The binder covers a broad surface of an S1 RNA-binding domain-containing protein from Actinomycetes, where strands and loops present aromatic side chains among acidic and basic ones. It is a 73-residue minibinder that meets this surface mainly through its second and third helices and the loop between them. All structures and effects described here are model predictions, untested by experiment.

Target sequence: MLSGTVAAIERFGVFVALDEGPEHPVFPGVGFITIPELSWRRLEAASDVVQVGQRVSCEFLQFDTWNGEARLSLRASQPDPFQAFVDGIAVGRTLRGKVTKLVPFGVFVQVADGVEGLVHLRELTGTPSESPEGVVQVGDEVTVVVTEIDRERRRLALSRRQASPGLR

Starting binder sequence: GKISAEKLKELLVKNLGSNREIKFEINRLVRYYEMGDNDEWNYIDLEKLVEEFFEKRGKSKEEFEKFMKEVYQ

Backbone model:
Amino acid sequence: MLSGTVAAIERFGVFVALDEGPEHPVFPGVGFITIPELSWRRLEAASDVVQVGQRVSCEFLQFDTWNGEARLSLRASQPDPFQAFVDGIAVGRTLRGKVTKLVPFGVFVQVADGVEGLVHLRELTGTPSESPEGVVQVGDEVTVVVTEIDRERRRLALSRRQASPGLR
Amino acid sequence: GKISAEKLKELLVKNLGSNREIKFEINRLVRYYEMGDNDEWNYIDLEKLVEEFFEKRGKSKEEFEKFMKEVYQ
């Protein structure tokens, strides 16, 4: 664990001024936390969870191969809500959730605090669709069935089609 | 169809310069894009990413659009 102070928040991550850190040829004593390493939850912005001047304790991951900067994790010291959630479910379980993000190949659905699954486009309705925008919107509540659980990769595959008889 | 991380880096350096500060910023952008390009579950929209990057650096919409035409060649 490395201690430091948040020095800057950028689009791609957060710089931390480390109390004692590895040397870097341009930014000595500075580490970088990418957006995914800030929180187990999906974030709209890094400022949702940290602010400049904040004291933090981070886990060192590795040196980046291009910039040589120390890559850090804030979330590594936090419990992973995905593992706790999937301990209590199985494939075939029906869940309710909220659509959080649309992508060209499907939608992400939040089924618990800090836990999202993916409904692939072919599992969103019973008929082929070109995109999710014509089917659901961010914020919609949906009923889904768990089709696959991958604990190692933290992936939860979901189906809206299988949860709705009229969509089958 | 998808531009490689190495080619994207090359084009960004060509269009934005190669001083150390901008090169580090470009490397962070390209690494972020590479994460999404290699994993369906970490999808990243390249056009939106580059548009935001250019806008932050005061580049015009015309400059952004010209850059994206090079990306799609």

Each round applies mutations to the running best, which is initially the starting binder.

## Round 1: both ends of a stretch of helix 2

Glu25Arg + Gly36Tyr is predicted to improve binding and becomes the running best. Neither original residue has a steady target contact. Arg25 now forms a salt bridge with target Glu10 and lies against Phe15, while Tyr36 reaches target Pro36. Charge pairing and added nonpolar contact may both contribute.

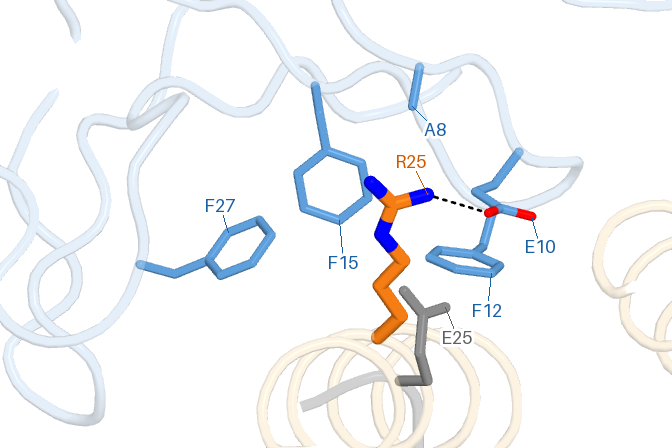
Glu25Arg, with the old side chain in gray, the new one in orange, and target residues including Glu10 and Phe15 in blue. Dashes in these pictures mark polar contacts in a single prediction; the discussion ignores those that don't recur across predictions.

## Round 2: aliphatic residues in helix 2

With Arg28Ala + Tyr36Leu, the modelled interaction gets weaker, and the pair is dropped. Ala28 still meets target Phe12, Phe15 and Phe32 but cannot form arginine's salt bridges to Asp64 and Glu69. Leu36 only grazes target Pro36, so either loss could be responsible.

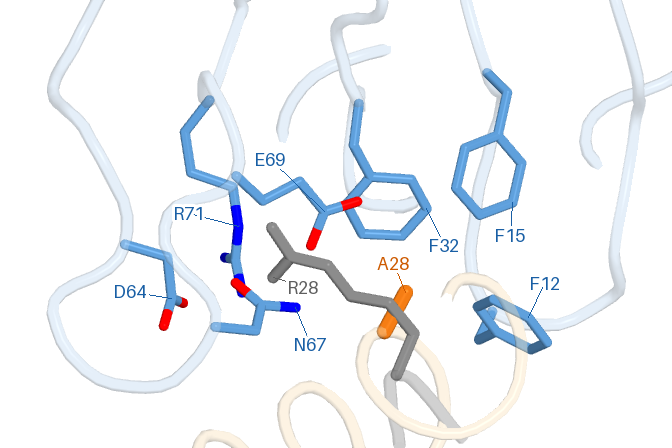
Arg28Ala beside target Phe12, Phe15, Phe32, Asp64 and Glu69.

## Round 3: two aromatic positions

Predicted affinity is far lower for Tyr36Phe + Phe53Asn, which is discarded. The variant cannot be placed reliably, leaving only the old contacts to interpret. Binder Tyr36, on target Pro36, loses just a hydroxyl, whereas position 53 in helix 3 loses a ring that rests on target Glu10 and Phe12. The latter seems the likelier cause.

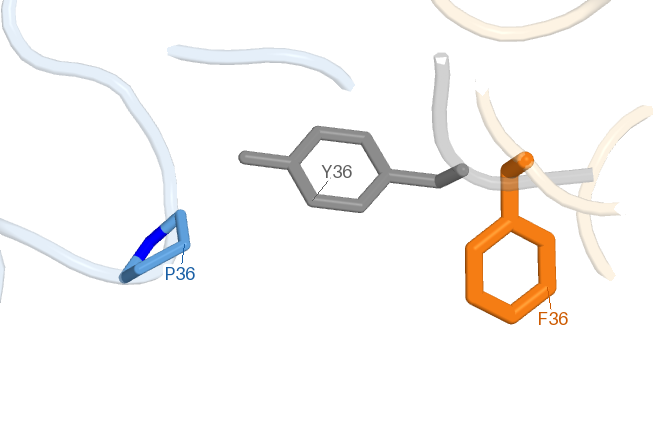
Tyr36Phe near target Pro36, with the variant superimposed on the earlier design's pose.

## Round 4: the loop and helix 3

Asn42Val + Glu52Asp strengthens the modelled interaction and is carried forward. In the loop, Val42 brushes target Arg155, as asparagine does, and also Phe105. The shorter Asp52 stays against target Arg11 but loses the salt bridge and sits near the like charge of Glu10. These contacts do not explain the gain.

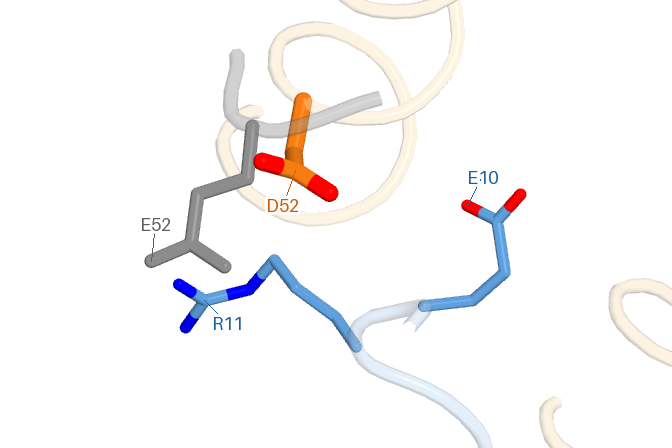
Glu52Asp beside target Glu10 and Arg11.

## Round 5: isoleucine and glutamate

Tyr36Ile + Leu49Glu is predicted to impair binding severely and is set aside. No reliable bound arrangement emerges. In the running best, Tyr36 only skims target Pro36, while Leu49 in helix 3 lies on target Phe12. Placing a carboxylate against that ring is plausibly costly, although the β-branched isoleucine may also strain helix 2.

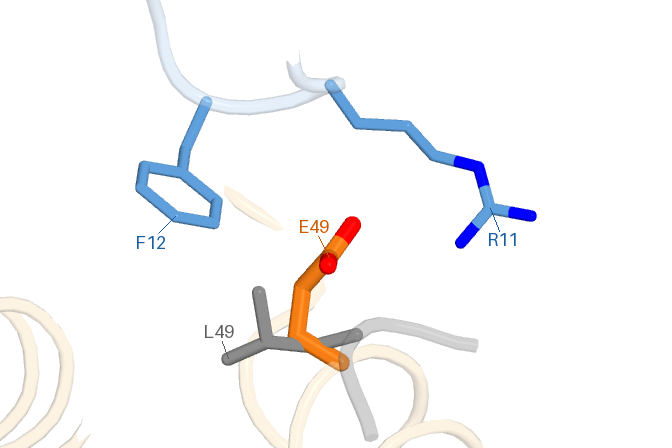
Leu49Glu near target Arg11 and Phe12.

## Round 6: two smaller side chains

The modelled interaction gets much weaker with Glu21Asp + Trp41Gly, and neither is kept. Position 21 in helix 2 has no steady contact in either form. Loop residue Trp41 lies across target Leu118, Arg155, Leu156 and Ala157, whereas glycine scarcely reaches Phe108 and Arg155. Losing the large ring probably dominates.

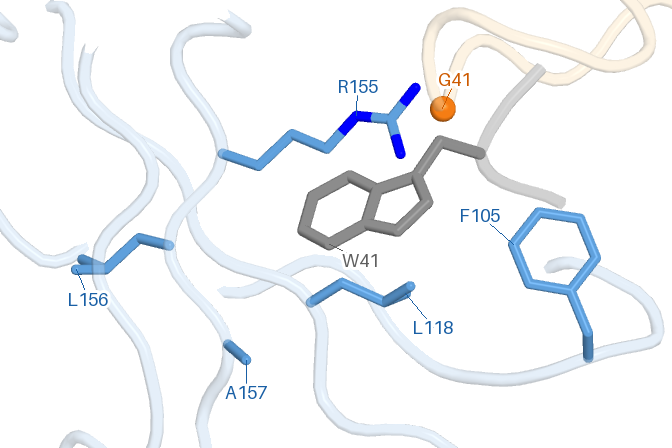
Trp41Gly against target Leu118, Arg155, Leu156 and Ala157.

## Round 7: neighbours in helix 2

For Arg28Trp + Leu29Met, predicted affinity is far lower, so the running best stands. The mutations remove Arg28's salt bridges to target Asp64 and Glu69 and replace a leucine resting on target Phe12. A rigid indole may fit poorly here, but the variant's placement is too uncertain to tell.

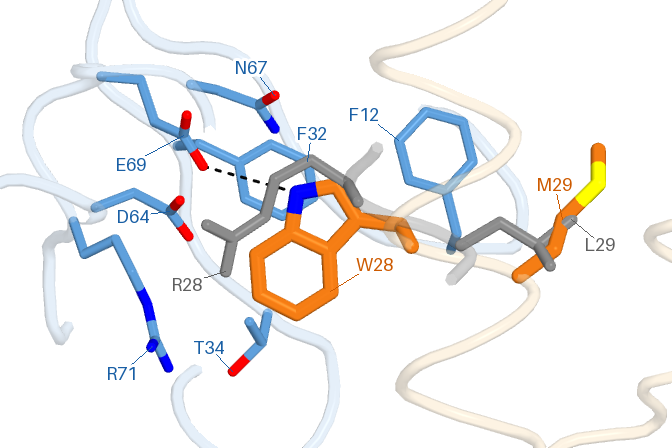
Arg28Trp + Leu29Met among target Phe12, Phe32, Asp64 and Glu69.

## Round 8: two arginine positions

Arg20Trp + Arg28Met gives higher predicted affinity and becomes the running best. Trp20, early in helix 2, gives up arginine's contact with target Val26. Met28 keeps target Phe12, Phe15 and Phe32 covered and lies against Asn67 and Glu69, shedding both the salt bridges and a like-charge approach to Arg71. A flexible, neutral chain may suit this aromatic patch better, though its effect is not isolated.

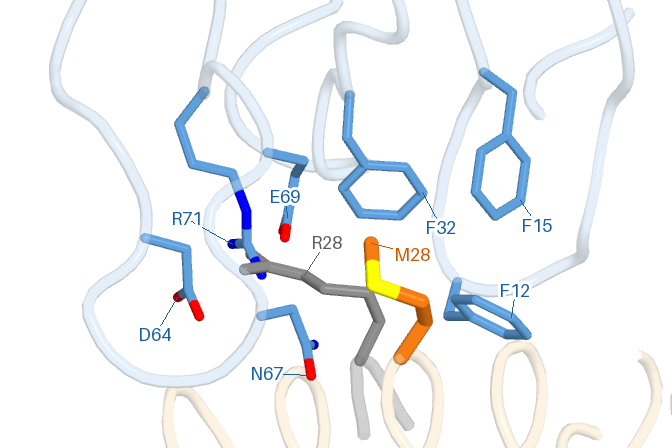
Arg28Met with target Phe12, Phe15, Phe32, Asn67, Glu69 and Arg71.

## Round 9: aspartate and glycine

Glu34Asp + Trp41Gly greatly weakens the modelled interaction and is rejected. Asp34 in helix 2 loses glutamate's contact with target Trp66. Gly41 forfeits close packing against target Phe108, Gly117, Leu118 and Arg155, along with a backbone hydrogen bond to Arg42. The parallel with round 6 points to Trp41Gly as the main cause.

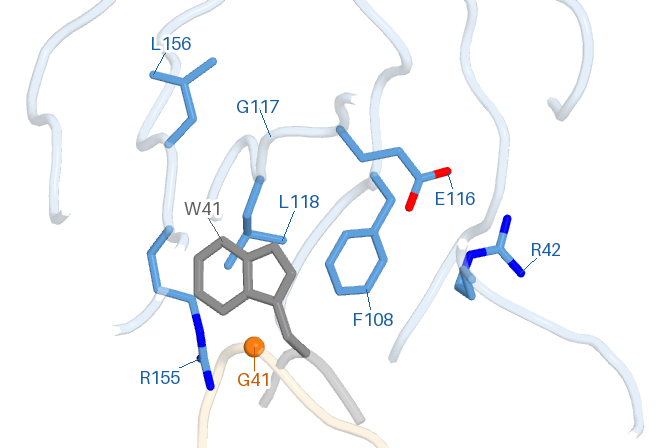
Trp41Gly beside target Arg42, Phe108, Gly117, Leu118 and Arg155.

## Round 10: two charged positions

Predicted affinity is higher with Arg31Met + Asp37Lys, and both are retained. Met31 in helix 2 loses the salt bridge to target Asp64 and the contact with Trp66, but avoids a like charge near Arg71, against which binder Met35 now settles. Loop position 37 has no steady contact before or after. Relieved repulsion is possible, but the contacts give no clear explanation.

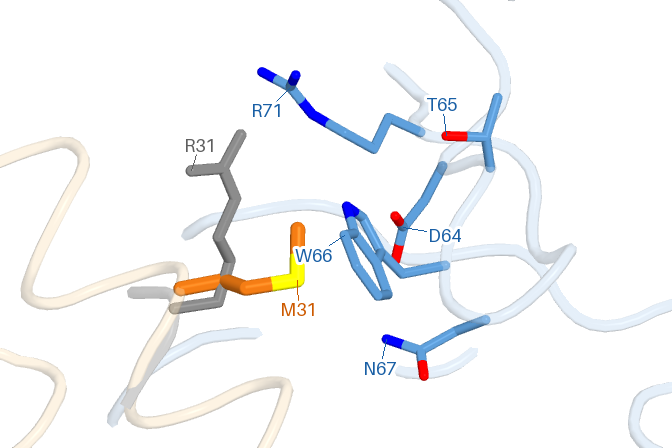
Arg31Met near target Asp64, Trp66, Asn67 and Arg71.

## Round 11: rings in helix 2

Leu29Phe + Tyr32His is predicted to impair binding and is not adopted. Both positions still touch target Phe12. His32 gains a hydrogen bond to that residue's backbone but loses tyrosine's contact with target Thr34. The new bond may not repay the reduced packing, or Phe29 may fit less well than leucine.

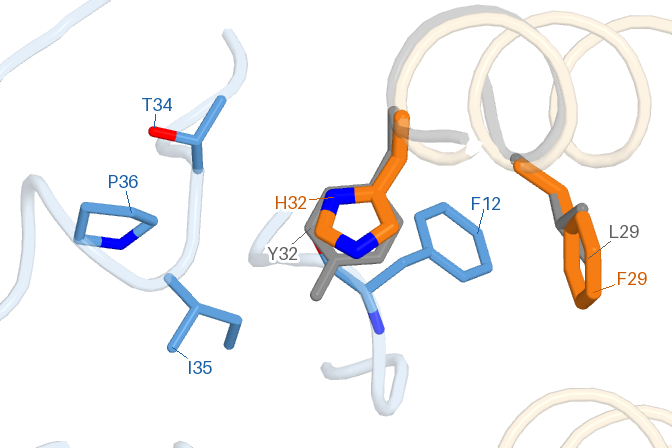
Leu29Phe + Tyr32His around target Phe12 and Thr34.

## Round 12: charges in helix 2

With Trp20Glu + Met31Arg, the modelled interaction gets stronger, giving a new running best. Trp20, by now resting on target Phe27, yields to a glutamate that just brushes Val26. Arg31 recovers the salt bridge to target Asp64 and the contact with Trp66, despite nearby Arg71, and binder Asn27 gains a backbone hydrogen bond to target Asn67. Since both directions of exchange at position 31 accompany gains, the partner mutations may matter.

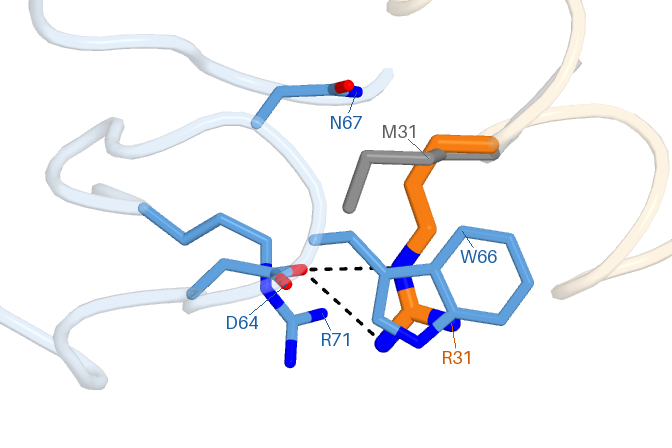
Met31Arg with target Asp64, Trp66, Asn67 and Arg71.

## Round 13: leucine and tyrosine

Phe24Leu + Trp41Tyr leaves predicted affinity essentially unchanged, and the running best stays. Leu24 in helix 2 preserves contacts with target Phe15, His24, Phe27 and Val30 and adds Glu69. Tyr41 still covers target Phe108, Leu118 and Arg155, trading packing on Gly117 and Leu156 for a hydrogen bond to the Leu156 backbone. Both appear to be adequate substitutes.

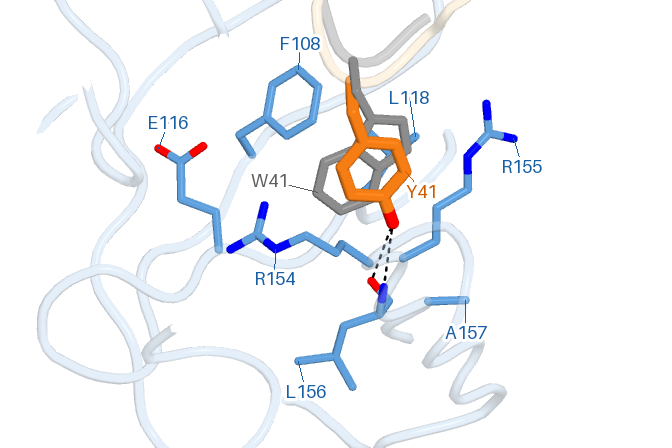
Trp41Tyr among target Phe108, Leu118, Arg155 and Leu156.

## Round 14: phenylalanine and glutamate

Glu21Phe + Trp41Glu is predicted to impair binding sharply and is dropped. Position 21 touches target Val26 in both forms. Glu41 retains the backbone hydrogen bond to target Arg42 but none of tryptophan's packing, suggesting that this site needs a ring's nonpolar surface, even with target Arg155 nearby.

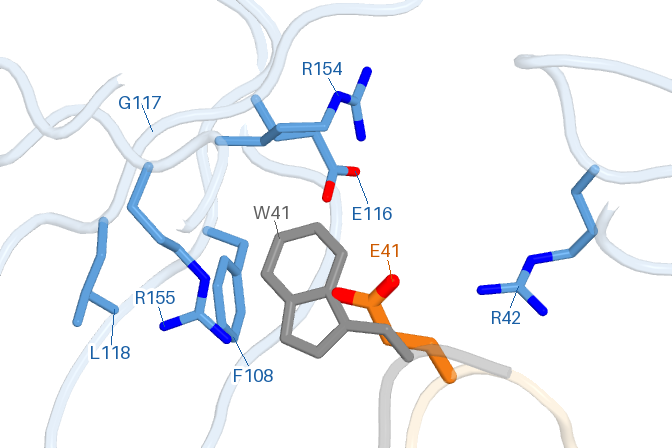
Trp41Glu near target Arg42, Phe108, Leu118 and Arg155.

## Round 15: hydrophobic exchanges

The modelled interaction holds about level with Met28Ile + Trp41Phe, which is not carried forward. Ile28 loses target Asn67 but still meets Phe12, Phe15, Phe32 and Glu69. Phe41 keeps tryptophan's contacts except target Leu156. Preserving hydrophobic cover seems sufficient at both sites.

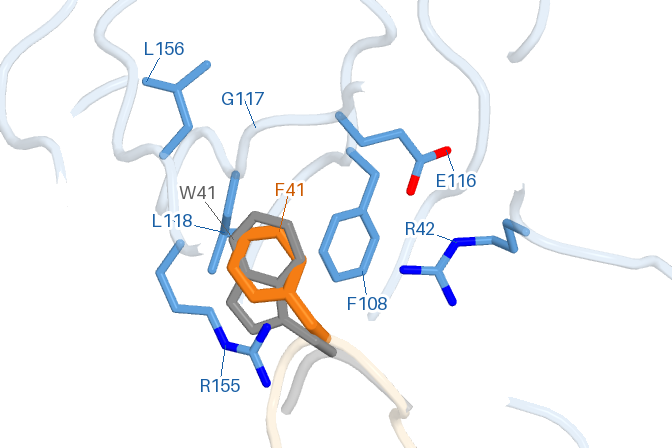
Trp41Phe against target Phe108, Gly117, Leu118 and Arg155.

## Round 16: the start of helix 2

Predicted affinity is about the same for Glu20Asp + Glu21Leu, so the running best is unchanged. Asp20 sits more closely against target Val26, while position 21 shifts from target Val26 to Phe27. This edge of the interface appears tolerant.

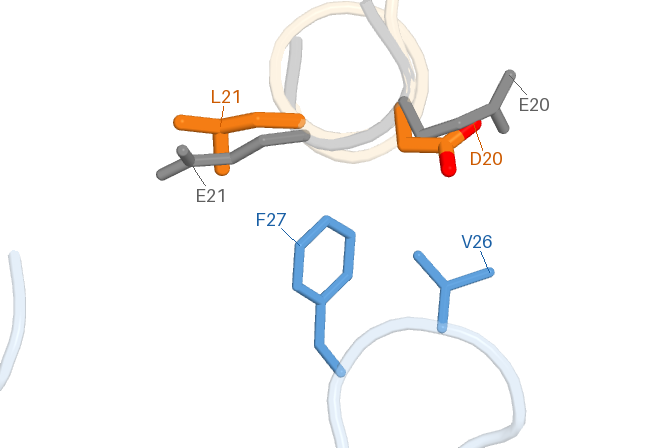
Glu20Asp + Glu21Leu beside target Val26 and Phe27.

## Round 17: an acid and a base

Asp39Glu + Arg57Asn makes the modelled interaction much weaker and is rejected. Loop residue 39 keeps its salt bridge to target Arg155. In helix 3, Asn57 loses arginine's bridge to target Glu10, and binder Phe53 also leaves that residue. Binder Lys56 pairs with it instead, apparently without compensating, although a cost from the longer Glu39 cannot be excluded.

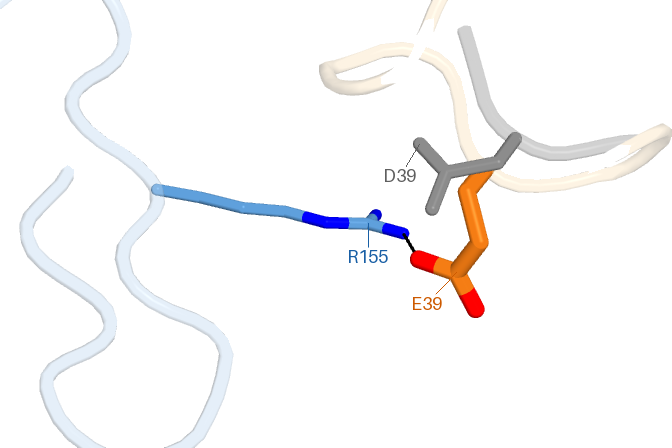
Asp39Glu beside target Arg155.

## What the predictions favor

The best design overall is that of round 12, with far higher predicted affinity than the start. It carries Arg20Glu + Glu25Arg + Arg28Met + Gly36Tyr + Asp37Lys + Asn42Val + Glu52Asp.

Final binder sequence: GKISAEKLKELLVKNLGSNEEIKFRINMLVRYYEMYKNDEWVYIDLEKLVEDFFEKRGKSKEEFEKFMKEVYQ

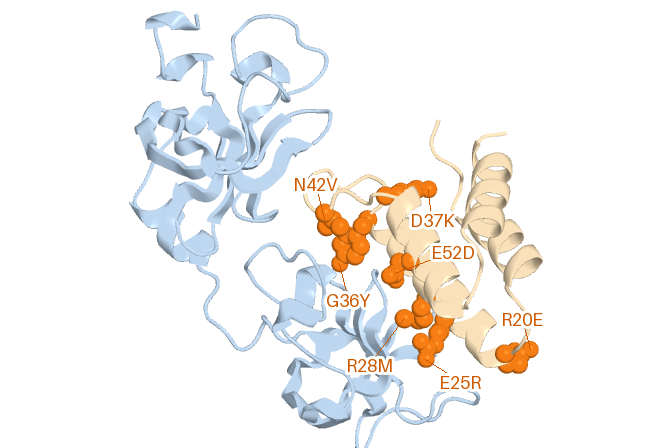
The final complex, with the target in pale blue, the binder in pale orange and side chains that differ from the start as orange spheres.

The predictions favor hydrophobic cover on two patches of the target. The first, around Phe12, Phe15 and Phe32, takes methionine or isoleucine at binder position 28, supported by Leu29, Tyr32, Leu49, Phe53 and phenylalanine or leucine at 24. The second, around target Phe108, Leu118 and Arg155, calls for an aromatic ring at binder position 41, where tryptophan, tyrosine and phenylalanine all appear to serve.

Around these patches, the favored design pairs binder Arg25 and Arg57 with target Glu10, binder Arg31 with target Asp64, and binder Asp39 with target Arg155, while binder Tyr36 rests on target Thr34 and Pro36. Because the mutations come in pairs, individual preferences remain inferences. The predictions argue most clearly against glycine or glutamate at binder position 41, and more tentatively against polar residues at 49 and 53, alanine or tryptophan at 28, and removing the arginine at 57.